# Shaping a minibinder for an archaeal tRNA methyltransferase

The target is tRNA (cytidine(56)-2'-O)-methyltransferase from Archaea.

Target sequence: MGDIWVLRIGHRPERDKRVTTHVALTARALGAKGIYVDTADPVLEENIRSTVQRFGGDFTIKTGVAWDDVIGSFKGKIVHLTMYGQRADIAIPRIPTDEDILVIVGATKVPMCIYERADFNVSVGNQPHSEISAMAIFLYVYTGGKHLYEYREGGEIAVVPNERGKTVVENRR

Starting minibinder sequence: DSEEEAAARAALGEDLDLSDPFEADIAGAYLVLAELFSAEFAEFDSEFMGEDWSAEEFAAELEEHAREMREIREWNRSQ

Predicted structure:
Amino acid sequence: MGDIWVLRIGHRPERDKRVTTHVALTARALGAKGIYVDTADPVLEENIRSTVQRFGGDFTIKTGVAWDDVIGSFKGKIVHLTMYGQRADIAIPRIPTDEDILVIVGATKVPMCIYERADFNVSVGNQPHSEISAMAIFLYVYTGGKHLYEYREGGEIAVVPNERGKTVVENRR
Amino acid sequence: DSEEEAAARAALGEDLDLSDPFEADIAGAYLVLAELFSAEFAEFDSEFMGEDWSAEEFAAELEEHAREMREIREWNRSQ
Repeated sequence: MGDIWVLRIGHRPERDKRVTTHVALTARALGAKGIYVDTADPVLEENIRSTVQRFGGDFTIKTGVAWDDVIGSFKGKIVHLTMYGQRADIAIPRIPTDEDILVIVGATKVPMCIYERADFNVSVGNQPHSEISAMAIFLYVYTGGKHLYEYREGGEIAVVPNERGKTVVENRR
Repeated sequence: DSEEEAAARAALGEDLDLSDPFEADIAGAYLVLAELFSAEFAEFDSEFMGEDWSAEEFAAELEEHAREMREIREWNRSQ
């Protein structure tokens, strides 16, 4: 199936580090290939790359990218998560699974042109909500949760399913 | 798993209808966030999240997400 990418718009390094970290980690957990963040944040990049090194996989992060350039060069469908969009239970089945998608999440109001440029504007609720909750629901519905238990290659550590605790296996290269 | 179902119902509401695919997917999304915000995961490695976060801070973030997901459930059901 196609790759899933996330674009975080409105990141403020002094105020949003925790929120944007959780956007990235939730995206990774639910099968996204990577995340673009509009504002440069080298500390955020290092923290996410350290997580990938530790737990494996090929999730990528790039900060300090103009959102207009990311959207304009993206080959696939643009999906904008917004409370003003079409209901998720109607919109998500219409999104192709055999093309790459770029999922746009914003911290605040985004420019009107994003609504016009998106192939799909999708709402998971009619009230203001965090990008984390909306994205988690969207990605879970879109993928059916297929990526939750996938083993990720190249990690220093692997988490093994355990009904009564946590099980961690060290991987040596 | 019955423990995961119980956790989802406790967080999202006892009227959670897991026979409805969208309700089940919201429950699944919540459980992903609950794992990411778990105290055990935070203690796993201080470098994992890139900052020192307390168990109380993780629990507060998770509860905020649960509240938001309850609102999303109610809106989607009101049609």

All the structures and binding outcomes here are computed predictions, not laboratory measurements.

## Helix 4 and helix 3

The first design, Met69Val/Ile72Leu, changes two hydrophobic residues on the binder's helix 4. In the starting sequence, Met69 rests against the target's Ser133 and Ile137, while Ile72 meets its Val124, His129 and Ile137.

Binding-wise, the variant is predicted to be severely impaired. It has no reliable placement on the target. Valine is shorter than methionine and leucine branches differently from isoleucine, so either could spoil the fit around target Ile137. The starting sequence remains the template, meaning the best design so far and the one that receives the next mutations.

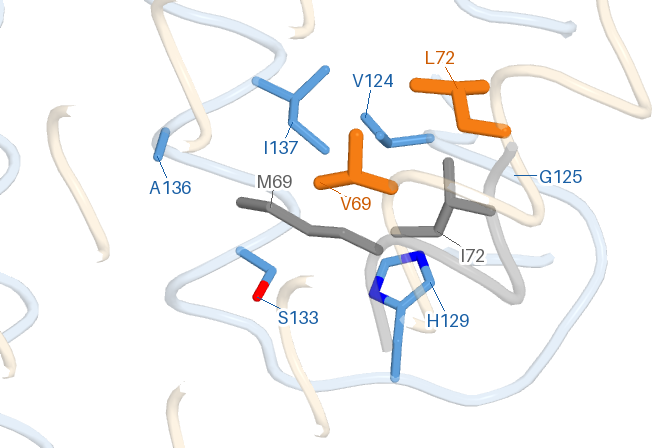
Met69Val/Ile72Leu near target Val124, His129, Ser133 and Ile137, with old side chains in gray, new ones in orange and target residues in blue. The close-ups each come from a single predicted structure, whose polar contacts are dashed; a bond that most other predictions lack is treated as absent in the text.

Asp45Leu replaces an aspartate on the binder's helix 3 that has no consistent contact with the target.

After this mutation, the binder is expected to show a large gain in affinity over the template. Leu45 itself only grazes target His22, but other contacts shift. Binder Phe41 reaches target Leu25, and binder Leu36 and Asp52 gain backbone hydrogen bonds to target His22 and Arg18, respectively, while binder Glu61 leaves that arginine. Leucine favors helices and is easier to bury than aspartate, so it may help this whole region settle. This design becomes the template.

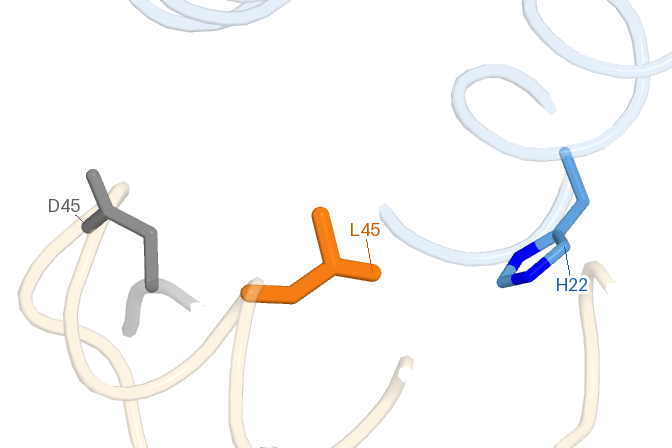
Asp45Leu beside target His22, with the old binder overlaid on the new pose.

## The contact faces of helices 2 and 4

Next comes Glu3Ile/Asp25Leu/Ala29Ile/Phe58Val. On the binder's helix 2, Asp25 lies against target Tyr140 and Val141, and Ala29 against target Ala136, Ile137 and Tyr140. Glu3 on helix 1 brushes target Glu163, and Phe58 on helix 4 contacts target His22.

With these mutations in place, the binder is predicted to underperform the template by a wide margin. No convincing complex emerges. A branched isoleucine may be too bulky for the space Ala29 occupies, although the other mutations could contribute. The template stays as it is.

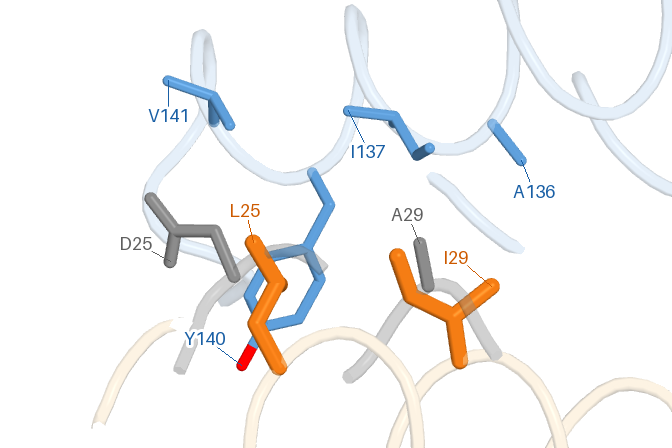
Ala29Ile and Asp25Leu with target Ala136, Ile137, Tyr140 and Val141.

Phe22Ala/Glu68Leu alters two kinds of contact. Binder Phe22, on helix 2, sits against target Ile137 and Val141. Binder Glu68, on helix 4, lies beside target His129 and hydrogen bonds to target Ser130 and Ser133, including the backbone of Ser130.

All told, the variant is modelled as binding far more weakly. Its position on the target is uncertain. Alanine gives up a broad hydrophobic ring and a leucine side chain cannot hydrogen bond to the serines, so either loss could be responsible. Neither mutation is kept.

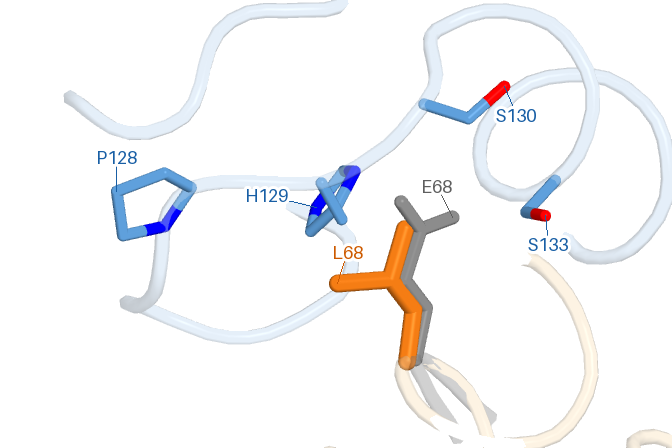
Glu68Leu with target Pro128, His129, Ser130 and Ser133.

Ala24Gly removes a methyl group from the binder's helix 2, at a position with no lasting target contact.

Note that this mutation is expected to weaken the complex greatly. Gly24 makes no lasting contact either, so the contacts do not explain the result. Glycine's flexibility may destabilize the helix that presents binder Phe22, Asp25 and Ala29. The template keeps its alanine.

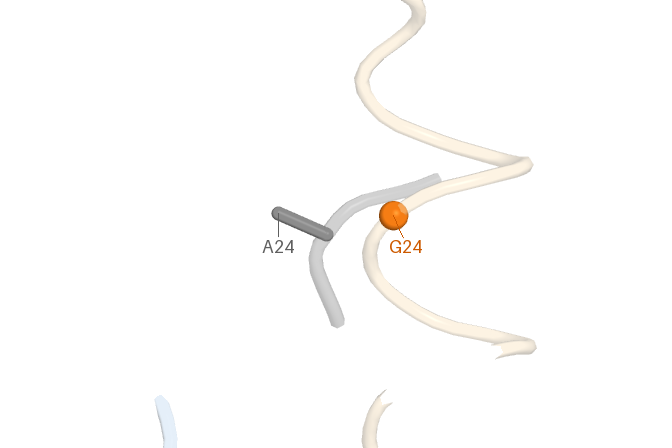
Ala24Gly, with no target residue close enough to be drawn.

In Glu4Phe/Ala29Tyr/Val32Met/Gln79Asp, the binder's Ala29 again changes beside target Ala136, Ile137 and Tyr140. One turn along helix 2, Val32 touches target Leu30 and Leu148. Near the binder's two ends, Glu4 hydrogen bonds to target Tyr149 and Gln79 to target Arg87.

In terms of binding, the prediction is a badly impaired variant. It finds no dependable binding position. Larger side chains at 29 and 32 could hold helix 2 away from the target, and the end mutations may cost hydrogen bonds, but these effects cannot be separated. The design is set aside.

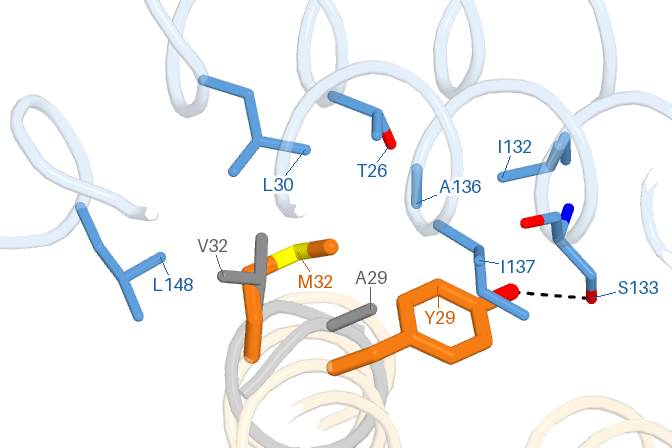
Ala29Tyr and Val32Met among target residues including Leu30, Ala136, Ile137 and Leu148.

Ala29Tyr/Leu36Asn/Phe48Asp/Glu71Gln puts the same tyrosine in different company. Binder Leu36 leans on target Leu25 and Thr26 in addition to its backbone bond to target His22. Phe48, on helix 3, covers target Ser50, Thr51 and Arg54, and Glu71, on helix 4, skims target Gln127 and His129.

After these mutations, the binder shows a large loss in computed affinity relative to the template. Again there is no trustworthy bound structure. Each design that enlarges Ala29 has fared this way, which suggests a tight space, though none changes it alone. Here, making position 36 polar may also hurt. The template is unchanged.

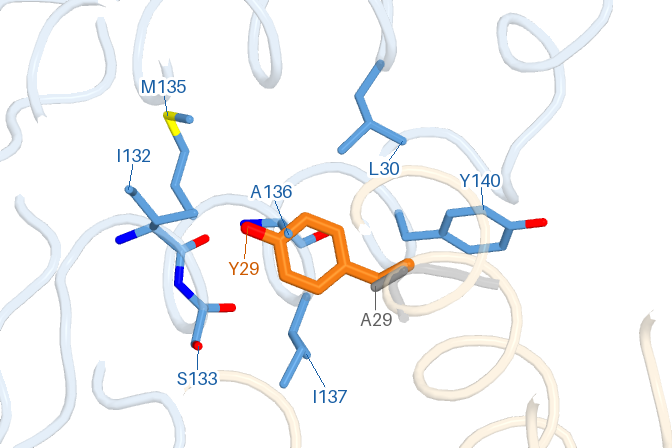
Ala29Tyr near target Ala136, Ile137 and Tyr140, with the variant overlaid on the earlier design's pose.

## The end of helix 4 and the side of helix 2

Asp1Ser/Glu40Asp/Met49Thr/Asn76Tyr is spread along the binder. Asp1 has no regular target partner. On helix 3, Glu40 touches target Lys166 and Met49 touches target Asn47. Asn76, near the end of helix 4, only just reaches target Asp89.

With this set in place, the binder is predicted to outperform the template. Tyr76 lies against target Arg87, Asp89 and Val124 and hydrogen bonds to the target backbone at Ala88, Ser123 and Val124. Thr49 still meets target Asn47, while Ser1 and Asp40 have no stable partners. Binder Phe22 shifts from target Ile137 to Ala88 and Asp89, and binder Phe41 picks up target Phe55.

Tyrosine's long reach and hydroxyl group offer a plausible explanation, but that mutation is not tested alone. All four pass into the new template.

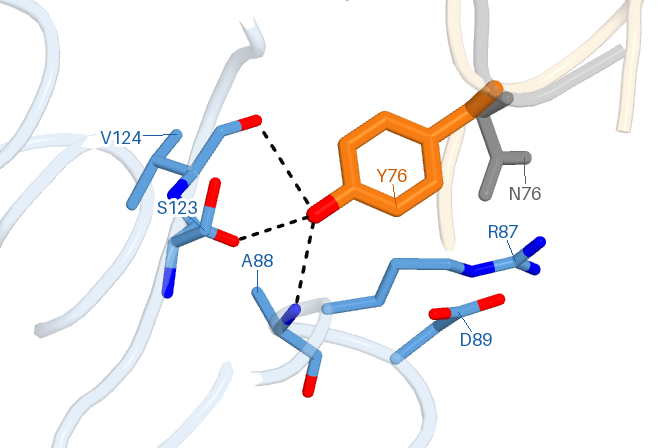
Asn76Tyr with target Arg87, Ala88, Asp89, Ser123 and Val124.

Val32Asp puts a charge on the binder's helix 2, where valine touches target Leu30.

Overall, the variant is expected to bind the target more weakly. Asp32 contacts target Leu30 and Leu148. Elsewhere, binder Leu45 settles onto target Leu25 and binder Phe37 loses target Ile132. The likely cost is chemical: a carboxylate between leucines gives up water without gaining a polar partner. Valine stays.

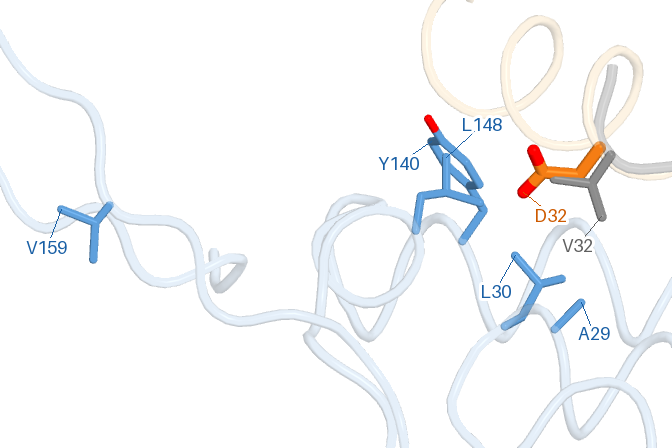
Val32Asp near target Leu30, Tyr140 and Leu148.

## Polar side chains across the interface

Asp40Gln swaps an acid for a longer, neutral amide at a position on the binder's helix 3 that has no persistent target contact.

This mutation is expected to leave the strength of the complex about unchanged. Gln40 also stays free of the target, which probably explains the tolerance. A hydrogen bond appears between binder Glu71 and target His129 without a clear benefit, and the template keeps Asp40.

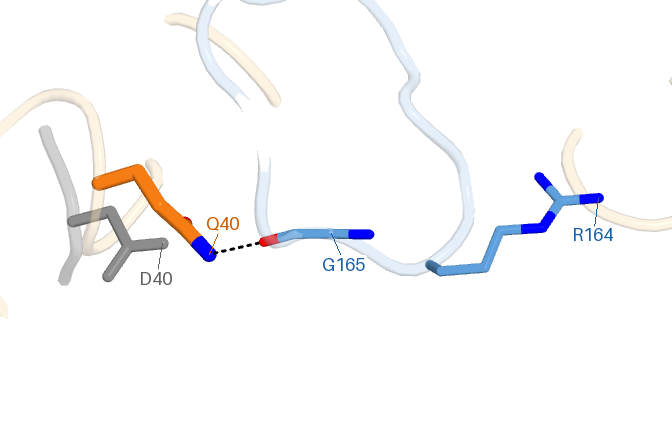
Asp40Gln with target Arg164 and Gly165.

Glu35Ala/Leu45Ala/His65Ser/Glu68Gln involves the binder's His65 and Glu68, both of which hydrogen bond to target Ser130 and Ser133. His65 also touches target Ile132. Binder Leu45 lightly contacts target Leu25 and Thr51, and binder Glu35 has no regular partner.

As for binding, the variant is computed to be heavily impaired. Ser65 hardly reaches target Ser133. Gln68 still bonds to that serine but touches target Ser130 without bonding to it. Neither alanine holds a contact, and binder Leu36 loses its bond to target His22, although binder Phe22 regains target Ile137. The thinner hydrogen bond network and the removal of Leu45 may both matter. Nothing is carried forward.

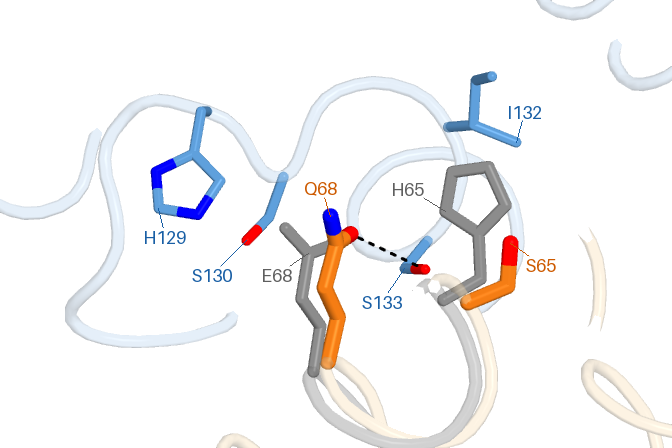
His65Ser and Glu68Gln with target His129, Ser130, Ile132 and Ser133.

Ala24Leu/Asp25Leu/Leu31Lys/Glu51Asp returns to binder Asp25, which lies against target Tyr140 and Val141. Its helix 2 neighbors Ala24 and Leu31 have no sustained target contact, and Glu51, in a binder loop, brushes target Asn47.

Carrying these mutations, the binder is predicted to fall far short of the template. It cannot be placed with any certainty. Asp25Leu also appeared in an earlier group that fared poorly, making it a suspect, but the changes at 24 and 31 could disturb the binder's own fold. The template stands.

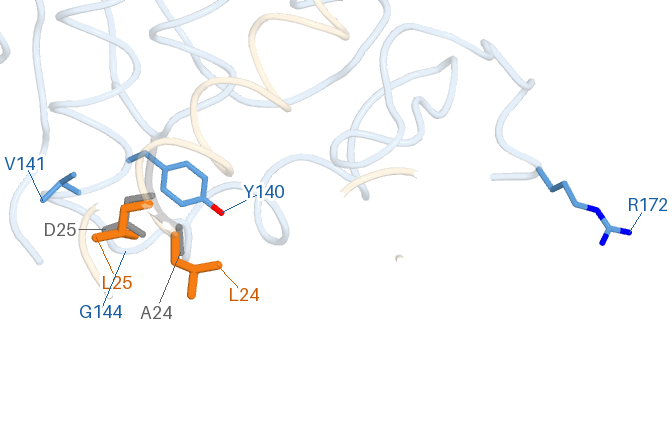
Ala24Leu and Asp25Leu with target Tyr140, Val141, Gly144 and Arg172.

Asp25Glu keeps the binder's negative charge beside target Tyr140 and Val141 and lengthens the side chain by one carbon.

Taken as a whole, the variant is modelled as binding more weakly. Glu25 touches the same target residues, while binder Phe22 loses target Ala88. The site seems sensitive to side chain shape, and the extra length may nudge helix 2. Aspartate is retained.

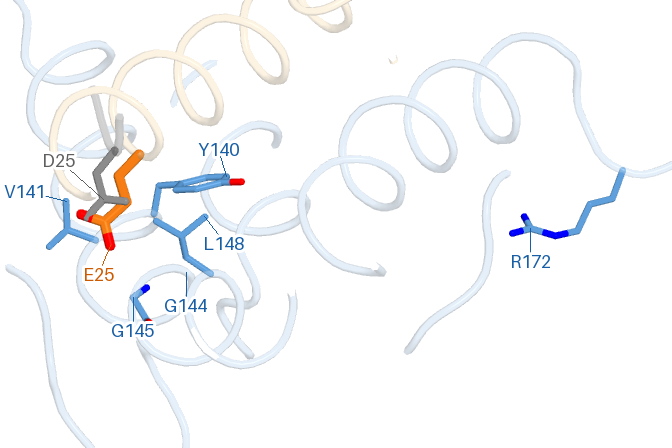
Asp25Glu near target Tyr140, Val141, Leu148 and Arg172.

## Helix 3 and its junction with helix 2

Phe48Glu/Thr49Met changes adjacent binder residues. Phe48 lies over target Ser50, Thr51 and Arg54. Thr49, which reverts to the starting methionine, touches target Asn47.

Note that this pair is expected to strengthen the complex. Glu48 forms a salt bridge with target Arg54 and a hydrogen bond to target Ser50, while Met49 stays on target Asn47. Binder Phe44 gains target Thr51, and binder Leu45 sits more firmly on target Leu25. Glutamate plausibly suits this polar, positively charged patch better than a phenyl ring, though methionine's preference for helices may help too. Both enter the template.

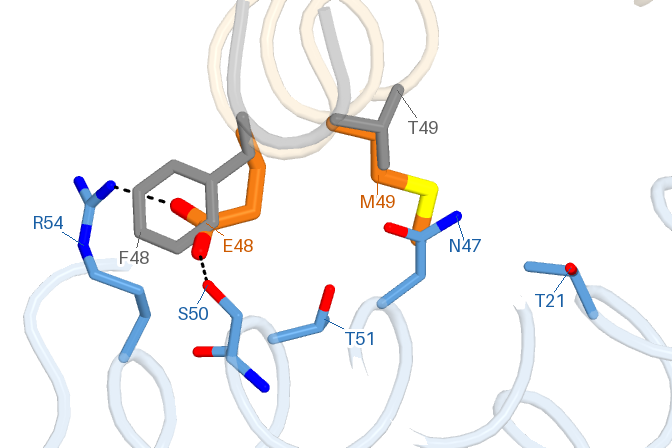
Phe48Glu/Thr49Met near target Asn47, Ser50, Thr51 and Arg54.

Glu4Gln/Phe37Arg/Phe41Leu/Glu48Ala changes that glutamate along with two binder aromatics. Phe37 contacts target His22 and Ile132, and Phe41 contacts target Leu25 and Phe55. Binder Glu4 grazes target Val168.

After these mutations, the binder is predicted to lose affinity relative to the template. Arg37 hydrogen bonds to target His22 but leaves target Ile132, Leu41 keeps only target Phe55, and Ala48 has no stable contact. Gln4 gains a bond to the backbone of target Asn162, but binder Leu36 and Gln79 lose their hydrogen bonds, and binder Phe44 leaves target Thr51. The new bonds apparently cannot offset the lost packing and salt bridge, and the design is dropped.

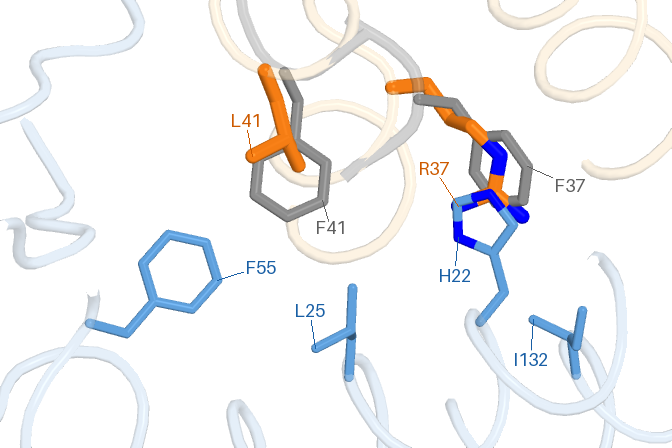
Phe37Arg and Phe41Leu with target His22, Leu25, Phe55 and Ile132.

## The whole interface

The best design overall is the template produced by Phe48Glu/Thr49Met. It differs from the start by Asp1Ser/Glu40Asp/Asp45Leu/Phe48Glu/Asn76Tyr and is predicted to bind far better, with a confidently modelled interface.

Final sequence: SSEEEAAARAALGEDLDLSDPFEADIAGAYLVLAELFSADFAEFLSEEMGEDWSAEEFAAELEEHAREMREIREWYRSQ

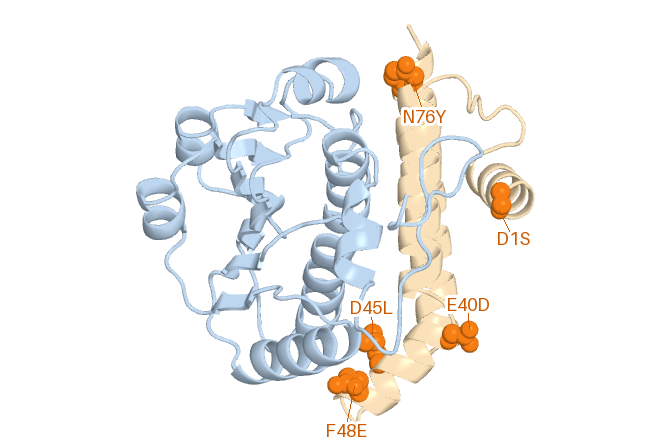
The final complex, with the target in pale blue, the binder in pale orange and side chains that differ from the start as orange spheres.

The predictions favor a binder with a closely fitted hydrophobic face. On helix 2, Phe22, Ile26, Ala29, Val32, Leu33, Leu36 and Phe37 cover the target surface around Thr26, Leu30 and Ile132 to Val141, joined by the binder's Met69 and Ile72. On helix 3, Phe41, Phe44 and Leu45 extend that face toward target Leu25 and Phe55, with leucine strongly preferred over aspartate at 45.

Around this face, they favor polar side chains matched to their partners: His65 and Glu68 for target Ser130 and Ser133, Glu48 for target Ser50 and Arg54, and Tyr76 near target Asp89. These preferences come from grouped mutations, and Tyr76's hydrogen bonds do not persist in the final model. Binder position 25 prefers aspartate to glutamate, while position 40 accepts aspartate or glutamine.

The clearest things to avoid in the binder, according to the predictions, are glycine at 24 and aspartate at 32 or 45. Less directly, they also argue against bulk at 29, smaller replacements for the phenylalanines at 22 and 41, and any loss of hydrogen bonds to the target's Ser130 and Ser133.